The target was a PadR family transcriptional regulator from Desulfopila, possibly a single domain of it: MRGKGLAPGRGRGRGGRGKGKRRRMLGFLQPCILLQLNDQDKHGYELLLGLGQFMEDAEEYDPSIIYRLMKDMEVNGFVNSYEGDTSRGPRRKMYHLTEEGRLQLERWVVDLKRSREEIDRLLAAHDKQSRQR

The starting design was a minibinder of 75 residues: SEEILEIIADNLGFFMVDYLDDREPDEVDKEEAKEKTLEKFESLAKDLGKEEYEEYKEYFMDEFFEIFYEDFLND

Predicted complex (target, then binder):
């Protein structure tokens, strides 16, 4: 279970309590999911497992977060779903990256590069302070 | 059987997200939600053998459902 306090209260109006909490967690998860879909269609559980490529603590995420994220992305038009064939058992929902989803991924890449530069500046300032001790 | 577990998880997970979508905690009865989830699980589990059925039912109703419901309460 993810920590309930990861983003408590920040950016929150009255109705934003739960939404604010998830915004920080989803700020990296959505681009990871979009990137995985960029080269082939995938199902939800596969996307959850694929988070391990990008995050050391991916197994700490509950399965519920991936299905909610996929629902939100479909509502926003970033992915389309369809029922894929299976050799046995029920059909399984598959996801396809839309053109809007591809554009959203590119917007994330721009924002992430900027965030990387900001993080690098913070860490450099800290390292400079440590050397002045 | 690992693949079938994952297929059921995908189907049941999306069912739960849809069931709870646009609802507030005071609009959902937990026992009713659990009952609907069980109905969905049983439709997905038609082709399972007895041992798989009992094992997966326990997992999905005692762990998986609770994860989704707890997440819903905290959202």
């Amino acid at each position: 279970m993810r920590g309930k306090g990861l983003a408590p209260g920040r950016g929150r109006g009255r109705g934003g309590r739960g939404k604010g909490k998830r915004r920080r967690m989803l700020g990296f998860l959505q681009p990871c999911i979009l990137l995985q879909l960029n080269d082939q269609d995938k199902h939800g559980y596969e996307l959850l497992l694929g988070l391990g490529q990008f995050m050391e603590d991916a197994e700490e995420y509950d399965p519920s977060i991936i299905y909610r994220l996929m629902k939100d992305m479909e509502v926003n038009g970033f992915v389309n779903s369809y029922e894929g064939d299976t050799s046995r058992g029920p059909r399984r929902k598959m996801y396809h990256l839309t053109e809007e989803g591809r554009l959203q991924l590119e917007r994330w890449v721009v924002d992430l590069k900027r965030s990387r530069e900001e993080i690098d500046r913070l860490l450099a300032a800290h390292d400079k302070q440590s050397r002045q001790r | 059987s690992e693949e079938i577990l994952e297929i059921i998880a995908d189907n049941l997970g999306f069912f739960m997200v849809d069931y709870l979508d646009d609802r507030e905690p005071d609009e959902v009865d937990k026992e009713e939600a659990k009952e609907k989830t069980l109905e969905k699980f049983e439709s997905l589990a038609k082709d399972l053998g007895k041992e798989e059925y009992e094992e997966y039912k326990e997992y999905f109703m005692d762990e998986f459902f609770e994860i989704f419901y707890e997440d819903f309460l905290n959202d």

The site combined a patch around the target's Y45, P63 and Y67 with a loop running through its T86 to R91, and carried several basic side chains, including R22, R68, K71 and R92. The binder's first helix lay along the tyrosines and the loop, its second touched target P90, and its third reached target D62 to R68.

All structures and binding outcomes described here were computed, and none was measured. Each design was made from the best one so far, called the template, and compared with it.

## Design 1: D75Q

The first swap was D to Q at position 75, the binder's last residue, where aspartate formed salt bridges with target R22 and R68. The variant was predicted to bind about as well as the template, which was kept. Glutamine only grazed target R68. Elsewhere, binder E3 gained a hydrogen bond to target S87, and binder E6 lost its salt bridge with target R92. The terminal ion pairs probably added little, as is common for charges exposed to water.

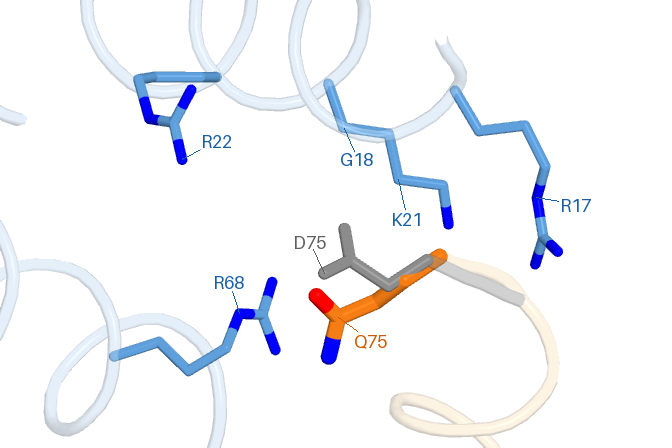
D to Q at position 75 near target R22 and R68, with the old side chain in gray, the new one in orange and target residues in blue. In every panel, a dashed line is a polar contact in that particular model; the text counts only contacts that most of the models share.

## Design 2: G13I

G to I at position 13 replaced a first-helix glycine that lightly brushed target Y67. Under this swap, predicted affinity moved downward, and the glycine stayed. The binder could not be placed reliably on the target, so there were no new contacts to read. A bulky, branched side chain may not have fitted so close to the tyrosine.

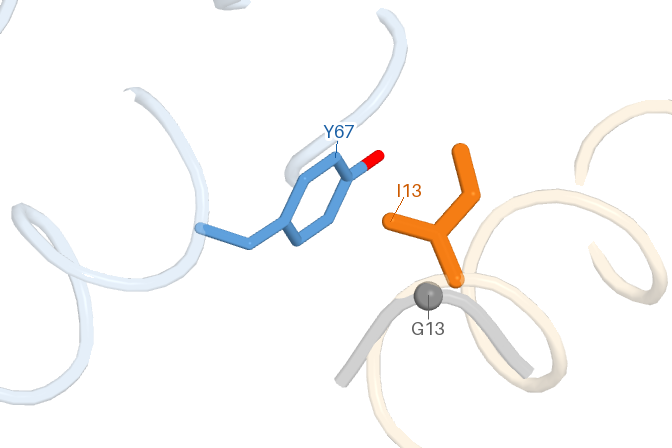
G to I at position 13, beside target Y67.

## Design 3: E70K and D75A

E to K at position 70 was paired with D to A at position 75. Binder E70, in the third helix, had no lasting contact, while binder D75 bridged to target R22 and R68. Computed affinity was roughly maintained, and neither swap was adopted. The lysine found no steady partner, and the alanine just reached target R17. Again the terminal salt bridges looked dispensable.

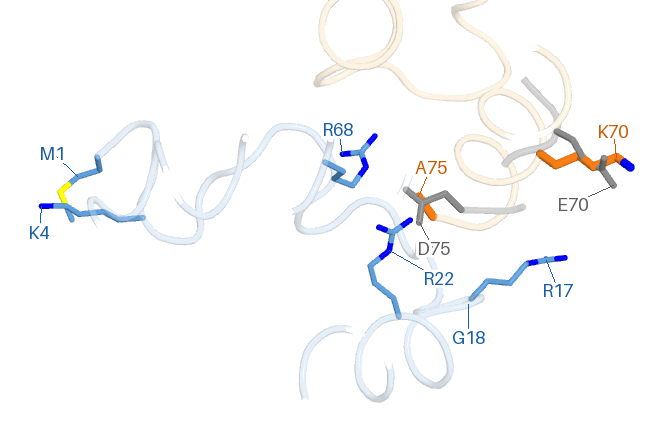
E to K at position 70 and D to A at position 75, with target R17, R22 and R68.

## Design 4: F68A

F to A at position 68 removed a third-helix ring that rested against target S64 and Y67. Introducing it was expected to leave binding largely intact, and the template stood. Alanine only skimmed target D62 and S64, and the binder shifted. Binder D10 lost its contacts with target H43 and G44, while binder E3 gained hydrogen bonds to target S87. Either the ring contributed little or the rearrangement compensated.

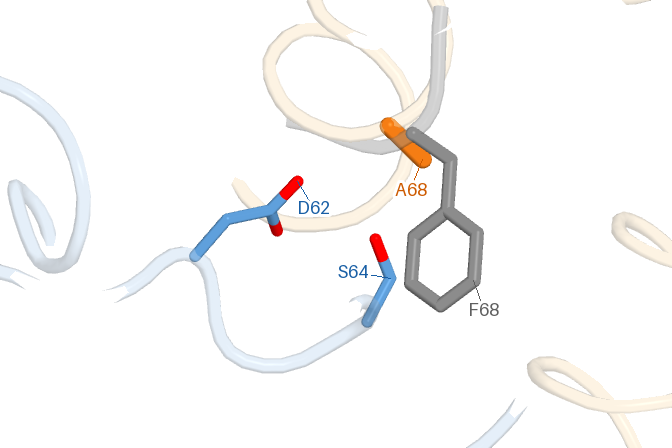
F to A at position 68 near target D62 and S64, with the old binder overlaid on the new pose.

## Design 5: A9F

A to F at position 9 enlarged a first-helix residue that had only marginal contact with target Y67. The prediction classed this swap as affinity-enhancing, and the design became the template. The new ring lay against target Y45, L48, P63 and Y67. These residues offered aromatic and aliphatic surface, which phenylalanine probably buried where a methyl group had fallen short.

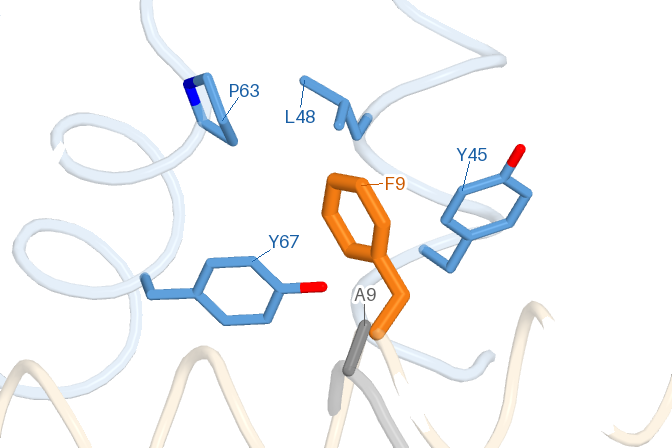
A to F at position 9, among target Y45, L48, P63 and Y67.

## Design 6: L5F

One helical turn earlier, L to F at position 5 replaced a leucine with no consistent target contact. Introducing it into the binder increased its modelled affinity, so F5 joined F9 in the template. The phenylalanine met target Y45. Its broad, flat ring likely covered a part of the tyrosine that leucine had missed, extending the aromatic cluster.

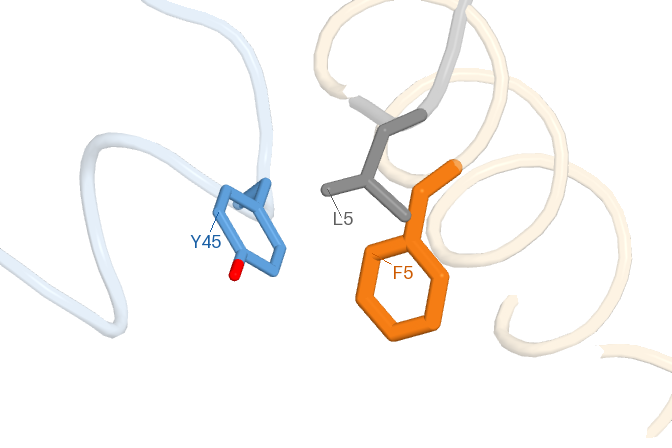
L to F at position 5, beside target Y45.

## Design 7: G13L

G to L at position 13 returned to the glycine that grazed target Y67. This variant was predicted to bind far less tightly than the template and was dropped. Leucine did contact target P63, S64 and Y67, but the binder moved: its V17 left target Y67 and K71, and its I67 left target P63. As with isoleucine, the side chain seemed too large, here wedging its neighbours off the surface.

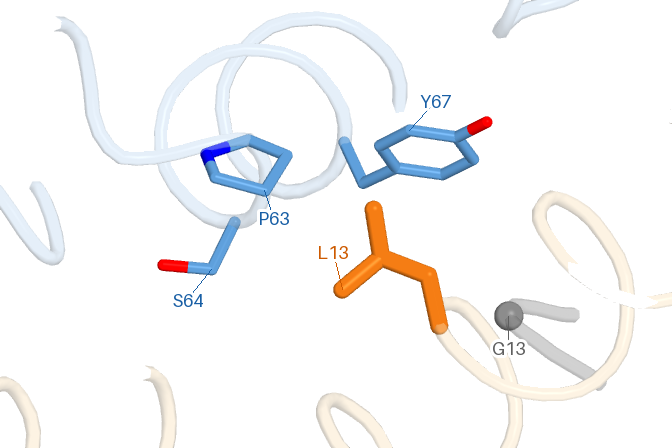
G to L at position 13, with target P63, S64 and Y67.

## Design 8: D10A and V17A

D to A at position 10 came with V to A at position 17, both in the first helix. The aspartate had hydrogen-bonded to the target's H43, Y67 and Y45 backbone, rested against its G44 and Y45, and formed a salt bridge with its R92. The valine had touched target Y67, R68 and K71.

Under these swaps, computed affinity moved sharply downward, and both were discarded. No dependable binding position emerged. Loss of the polar network was a plausible cause, but this design could not separate it from loss of the valine.

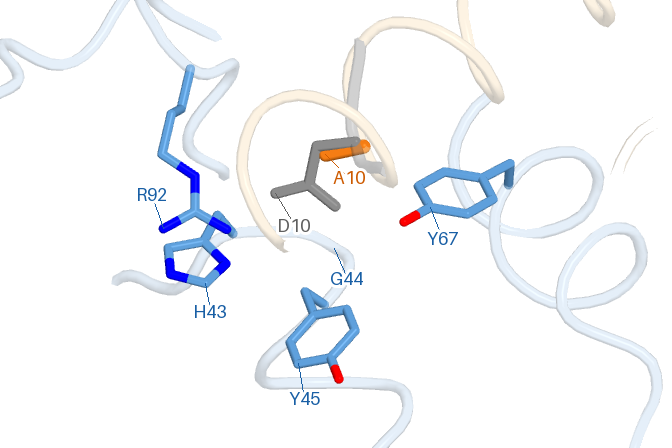
D to A at position 10, overlaid on the earlier pose with target H43, G44, Y45, Y67 and R92.

## Design 9: D75Q

D to Q at position 75 was repeated on the template carrying F5 and F9, where the aspartate paired only with target R68. Predicted affinity was about maintained, and the template was unchanged. The binder shifted, leaving glutamine in glancing contact with that arginine. The terminal side-chain charge appeared unimportant in this background too.

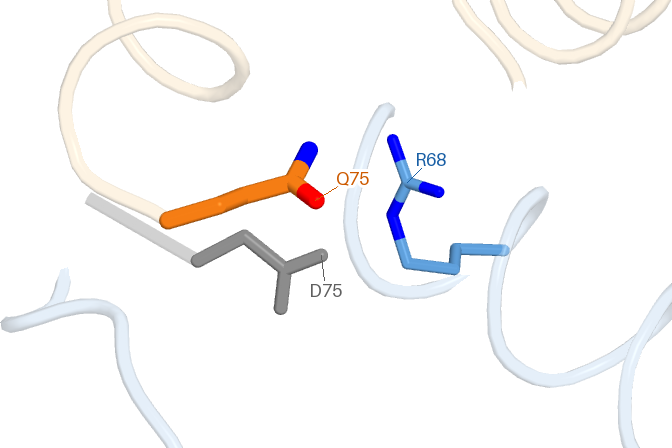
D to Q at position 75, beside target R68.

## Design 10: D75W

D to W at position 75 put a large aromatic residue in place of the same partner of target R68. Introducing it left modelled binding essentially intact, and it was not carried forward. Tryptophan lay against target S64 and R68 in a shifted pose. Binder Y56 reached target R2, but binder E6 and N11 lost hydrogen bonds to target R92 and R91, respectively. Gains and losses may have cancelled.

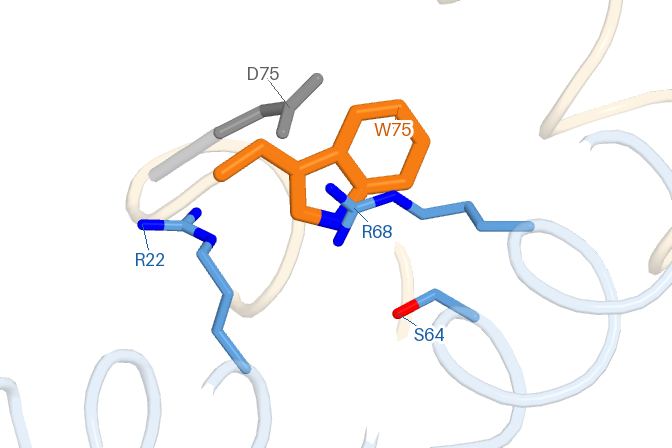
D to W at position 75, with target R22, S64 and R68.

## Design 11: D10G

D to G at position 10 removed the side chain that linked the target's H43, Y45 backbone, Y67 and R92. The swap was scored in the prediction as strongly affinity-reducing and was set aside. The binder had no well-defined placement. Since its V17 remained, changing position 10 alone was enough for a large loss, probably through the missing polar bonds, although glycine can also loosen a helix.

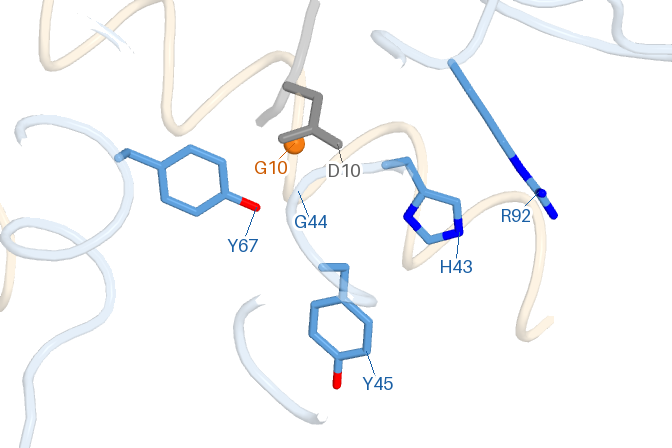
D to G at position 10, with target H43, G44, Y45, Y67 and R92.

## Design 12: D10V

D to V at position 10 put a nonpolar side chain of similar size into that same polar network. Introducing it greatly decreased predicted affinity, and aspartate was retained. Valine still touched target G44 and Y45 but made none of the aspartate's polar bonds. The binder shifted, its F5 leaving target Y45 and its I7 leaving target T86. Filling the space was apparently no substitute for a carboxylate.

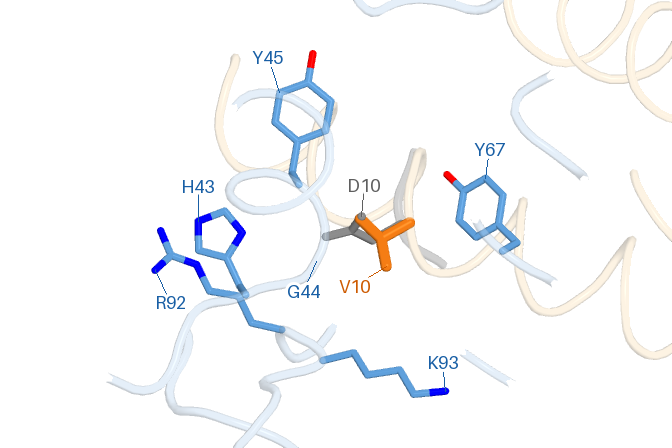
D to V at position 10, with target H43, G44, Y45, Y67 and R92.

## Design 13: E6L and D10N

E to L at position 6 accompanied D to N at position 10. Both first-helix acids had contacted target Y45 and formed salt bridges with target R92. The variant was expected to bind much less tightly than the template, and neither swap was kept. Its position on the target was uncertain. Asparagine resembles aspartate without the charge, so leaving target R92 without either acid may have mattered, though neither swap was tested alone.

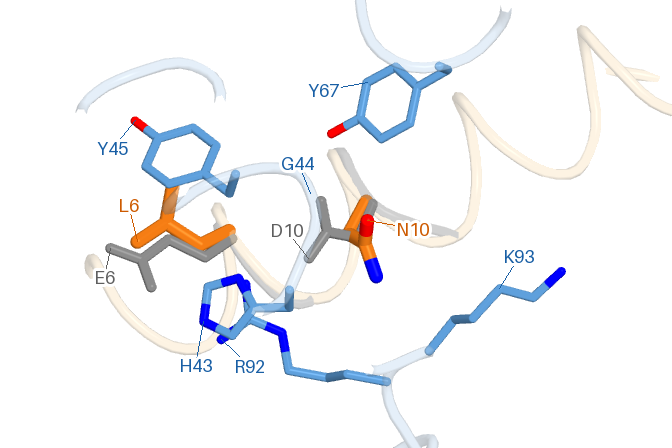
E to L at position 6 and D to N at position 10, overlaid on the earlier pose with target H43, Y45, Y67 and R92.

## Design 14: G13A and F41Y

G to A at position 13 was combined with F to Y at position 41. The glycine had scarcely reached target Y67, and the second-helix phenylalanine had no stable target contact. Under the pair, computed affinity moved upward, and both entered the template.

Alanine now sat against target Y67, which binder F68 no longer touched, while binder Y41 made no steady contact. A methyl group plausibly fitted a gap too narrow for leucine or isoleucine, and alanine also favors helices. An indirect contribution from position 41 could not be excluded.

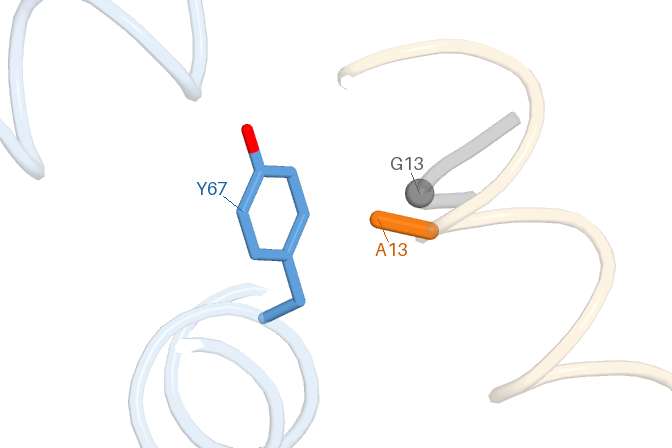
G to A at position 13, beside target Y67.

## Design 15: E63Q and D71R

The third helix received E to Q at position 63 and D to R at position 71. The glutamate had no regular partner, whereas the aspartate touched target S64 and bridged to target R22 and R68. Predicted affinity decreased relative to the template, which was kept.

Glutamine also lacked a partner. Arginine formed a salt bridge with target D62 and contacted target S64 and I65, but brought positive charge close to target R22 and R68. Repulsion likely outweighed the new contacts, although the swaps were not separated.

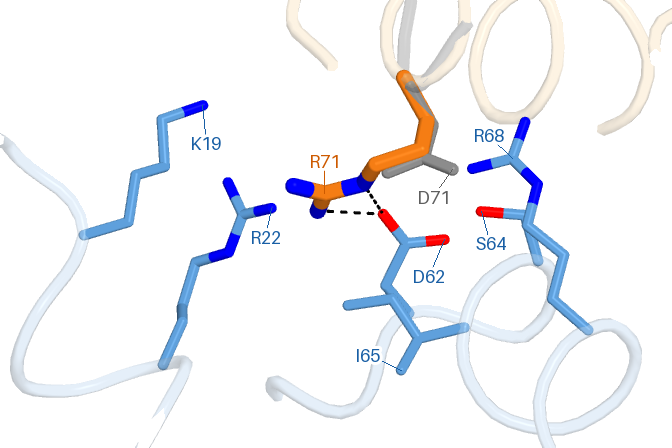
D to R at position 71 near target R22, D62 and R68, with the old binder overlaid on the new pose.

## Design 16: F9A

F to A at position 9 took away the ring lying against target Y45, L48, P63 and Y67. Introducing it lowered modelled binding, so phenylalanine stayed. Alanine reached only target Y45, and as the pose shifted, binder F5 lost that tyrosine while binder F68 regained target Y67. The ring at position 9 seemed both to cover the patch and to hold binder F5 in place.

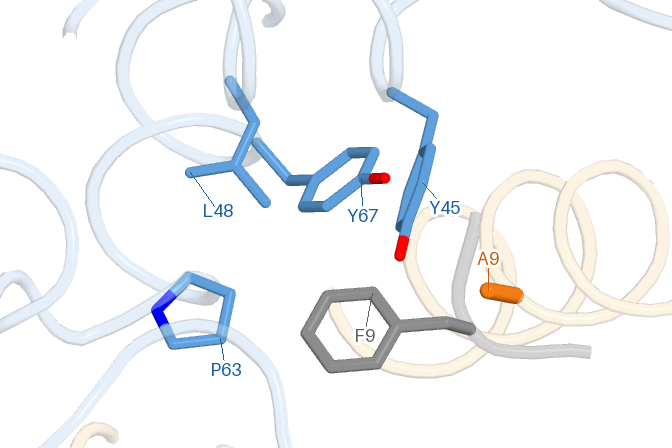
F to A at position 9, among target Y45, L48, P63 and Y67.

## Design 17: F14D

F to D at position 14 replaced a first-helix ring that contacted target Y67, K93 and Y95. The swap was computed to be affinity-enhancing, and the design became the template. Aspartate touched only target K93, the binder shifted, and its D10 no longer packed against target Y45. The contacts did not explain the gain. An acid may have suited the basic surroundings, but no salt bridge to the lysine appeared.

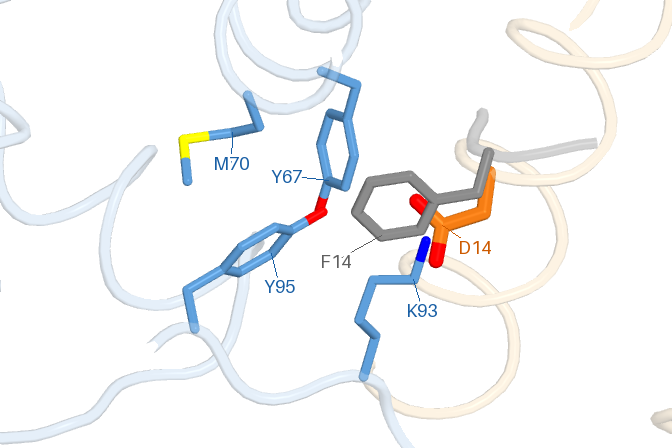
F to D at position 14, with target Y67, M70, K93 and Y95.

## Design 18: E55D

E to D at position 55 shortened a third-helix acid with no persistent target contact. Introducing it left predicted affinity about unchanged, and the template stood. Aspartate likewise found no partner, although binder D47 and L48 gained contact with target P90. A conservative swap outside the interface probably had little to disturb.

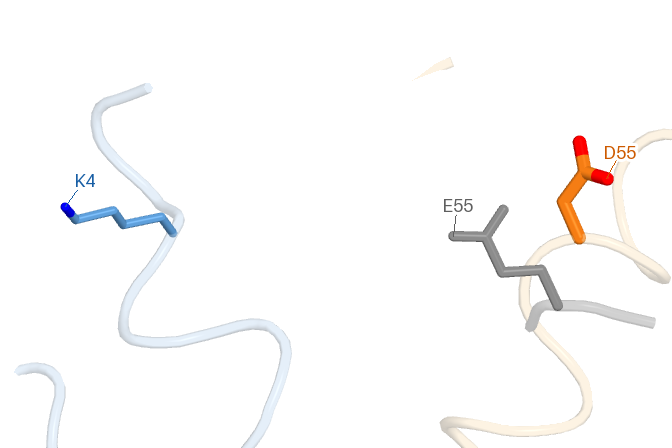
E to D at position 55, with target K4.

## The final design and what the predictions favored

Design 17 was the best overall and was predicted to bind far better than the start. It carried L to F at position 5, A to F at position 9, G to A at position 13, F to D at position 14 and F to Y at position 41.

Its sequence was: SEEIFEIIFDNLADFMVDYLDDREPDEVDKEEAKEKTLEKYESLAKDLGKEEYEEYKEYFMDEFFEIFYEDFLND

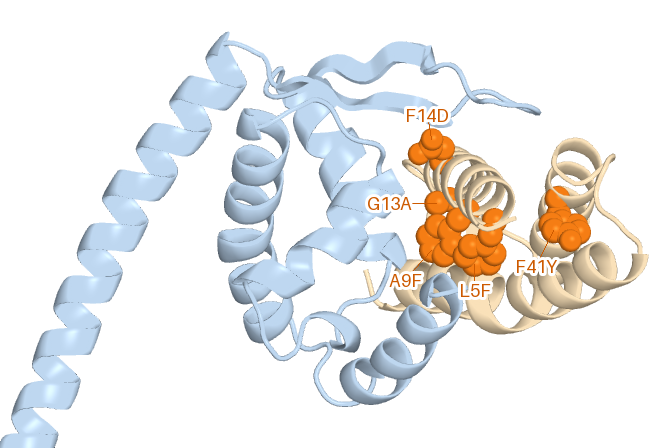
The final complex, with the target in pale blue, the binder in pale orange and side chains that differ from the start as orange spheres.

The predictions favored an interface carried by the binder's first helix. Aspartate at position 10 was central, bonding in the final model to the target's Y45 backbone, Y67 and R92, and every design that replaced it fared far worse. Phenylalanines were favored at positions 5 and 9, the first against target Y45 and the second across target Y45, L48, P63 and Y67. Position 13 called for a small residue, with alanine favored when introduced alongside tyrosine at 41. At position 14, aspartate was preferred to phenylalanine, for reasons that remained unclear.

Around this core, binder acids met target bases. Binder D71 paired with target R22 and R68, and binder D18 and D21, which were never varied, paired with target K71. Binder positions 55, 68, 70 and 75 tolerated the swaps tried without clear benefit. The predictions argued against removing the carboxylate at 10, adding bulk at 13, shrinking the ring at 9 and, less certainly, placing a positive charge at 71.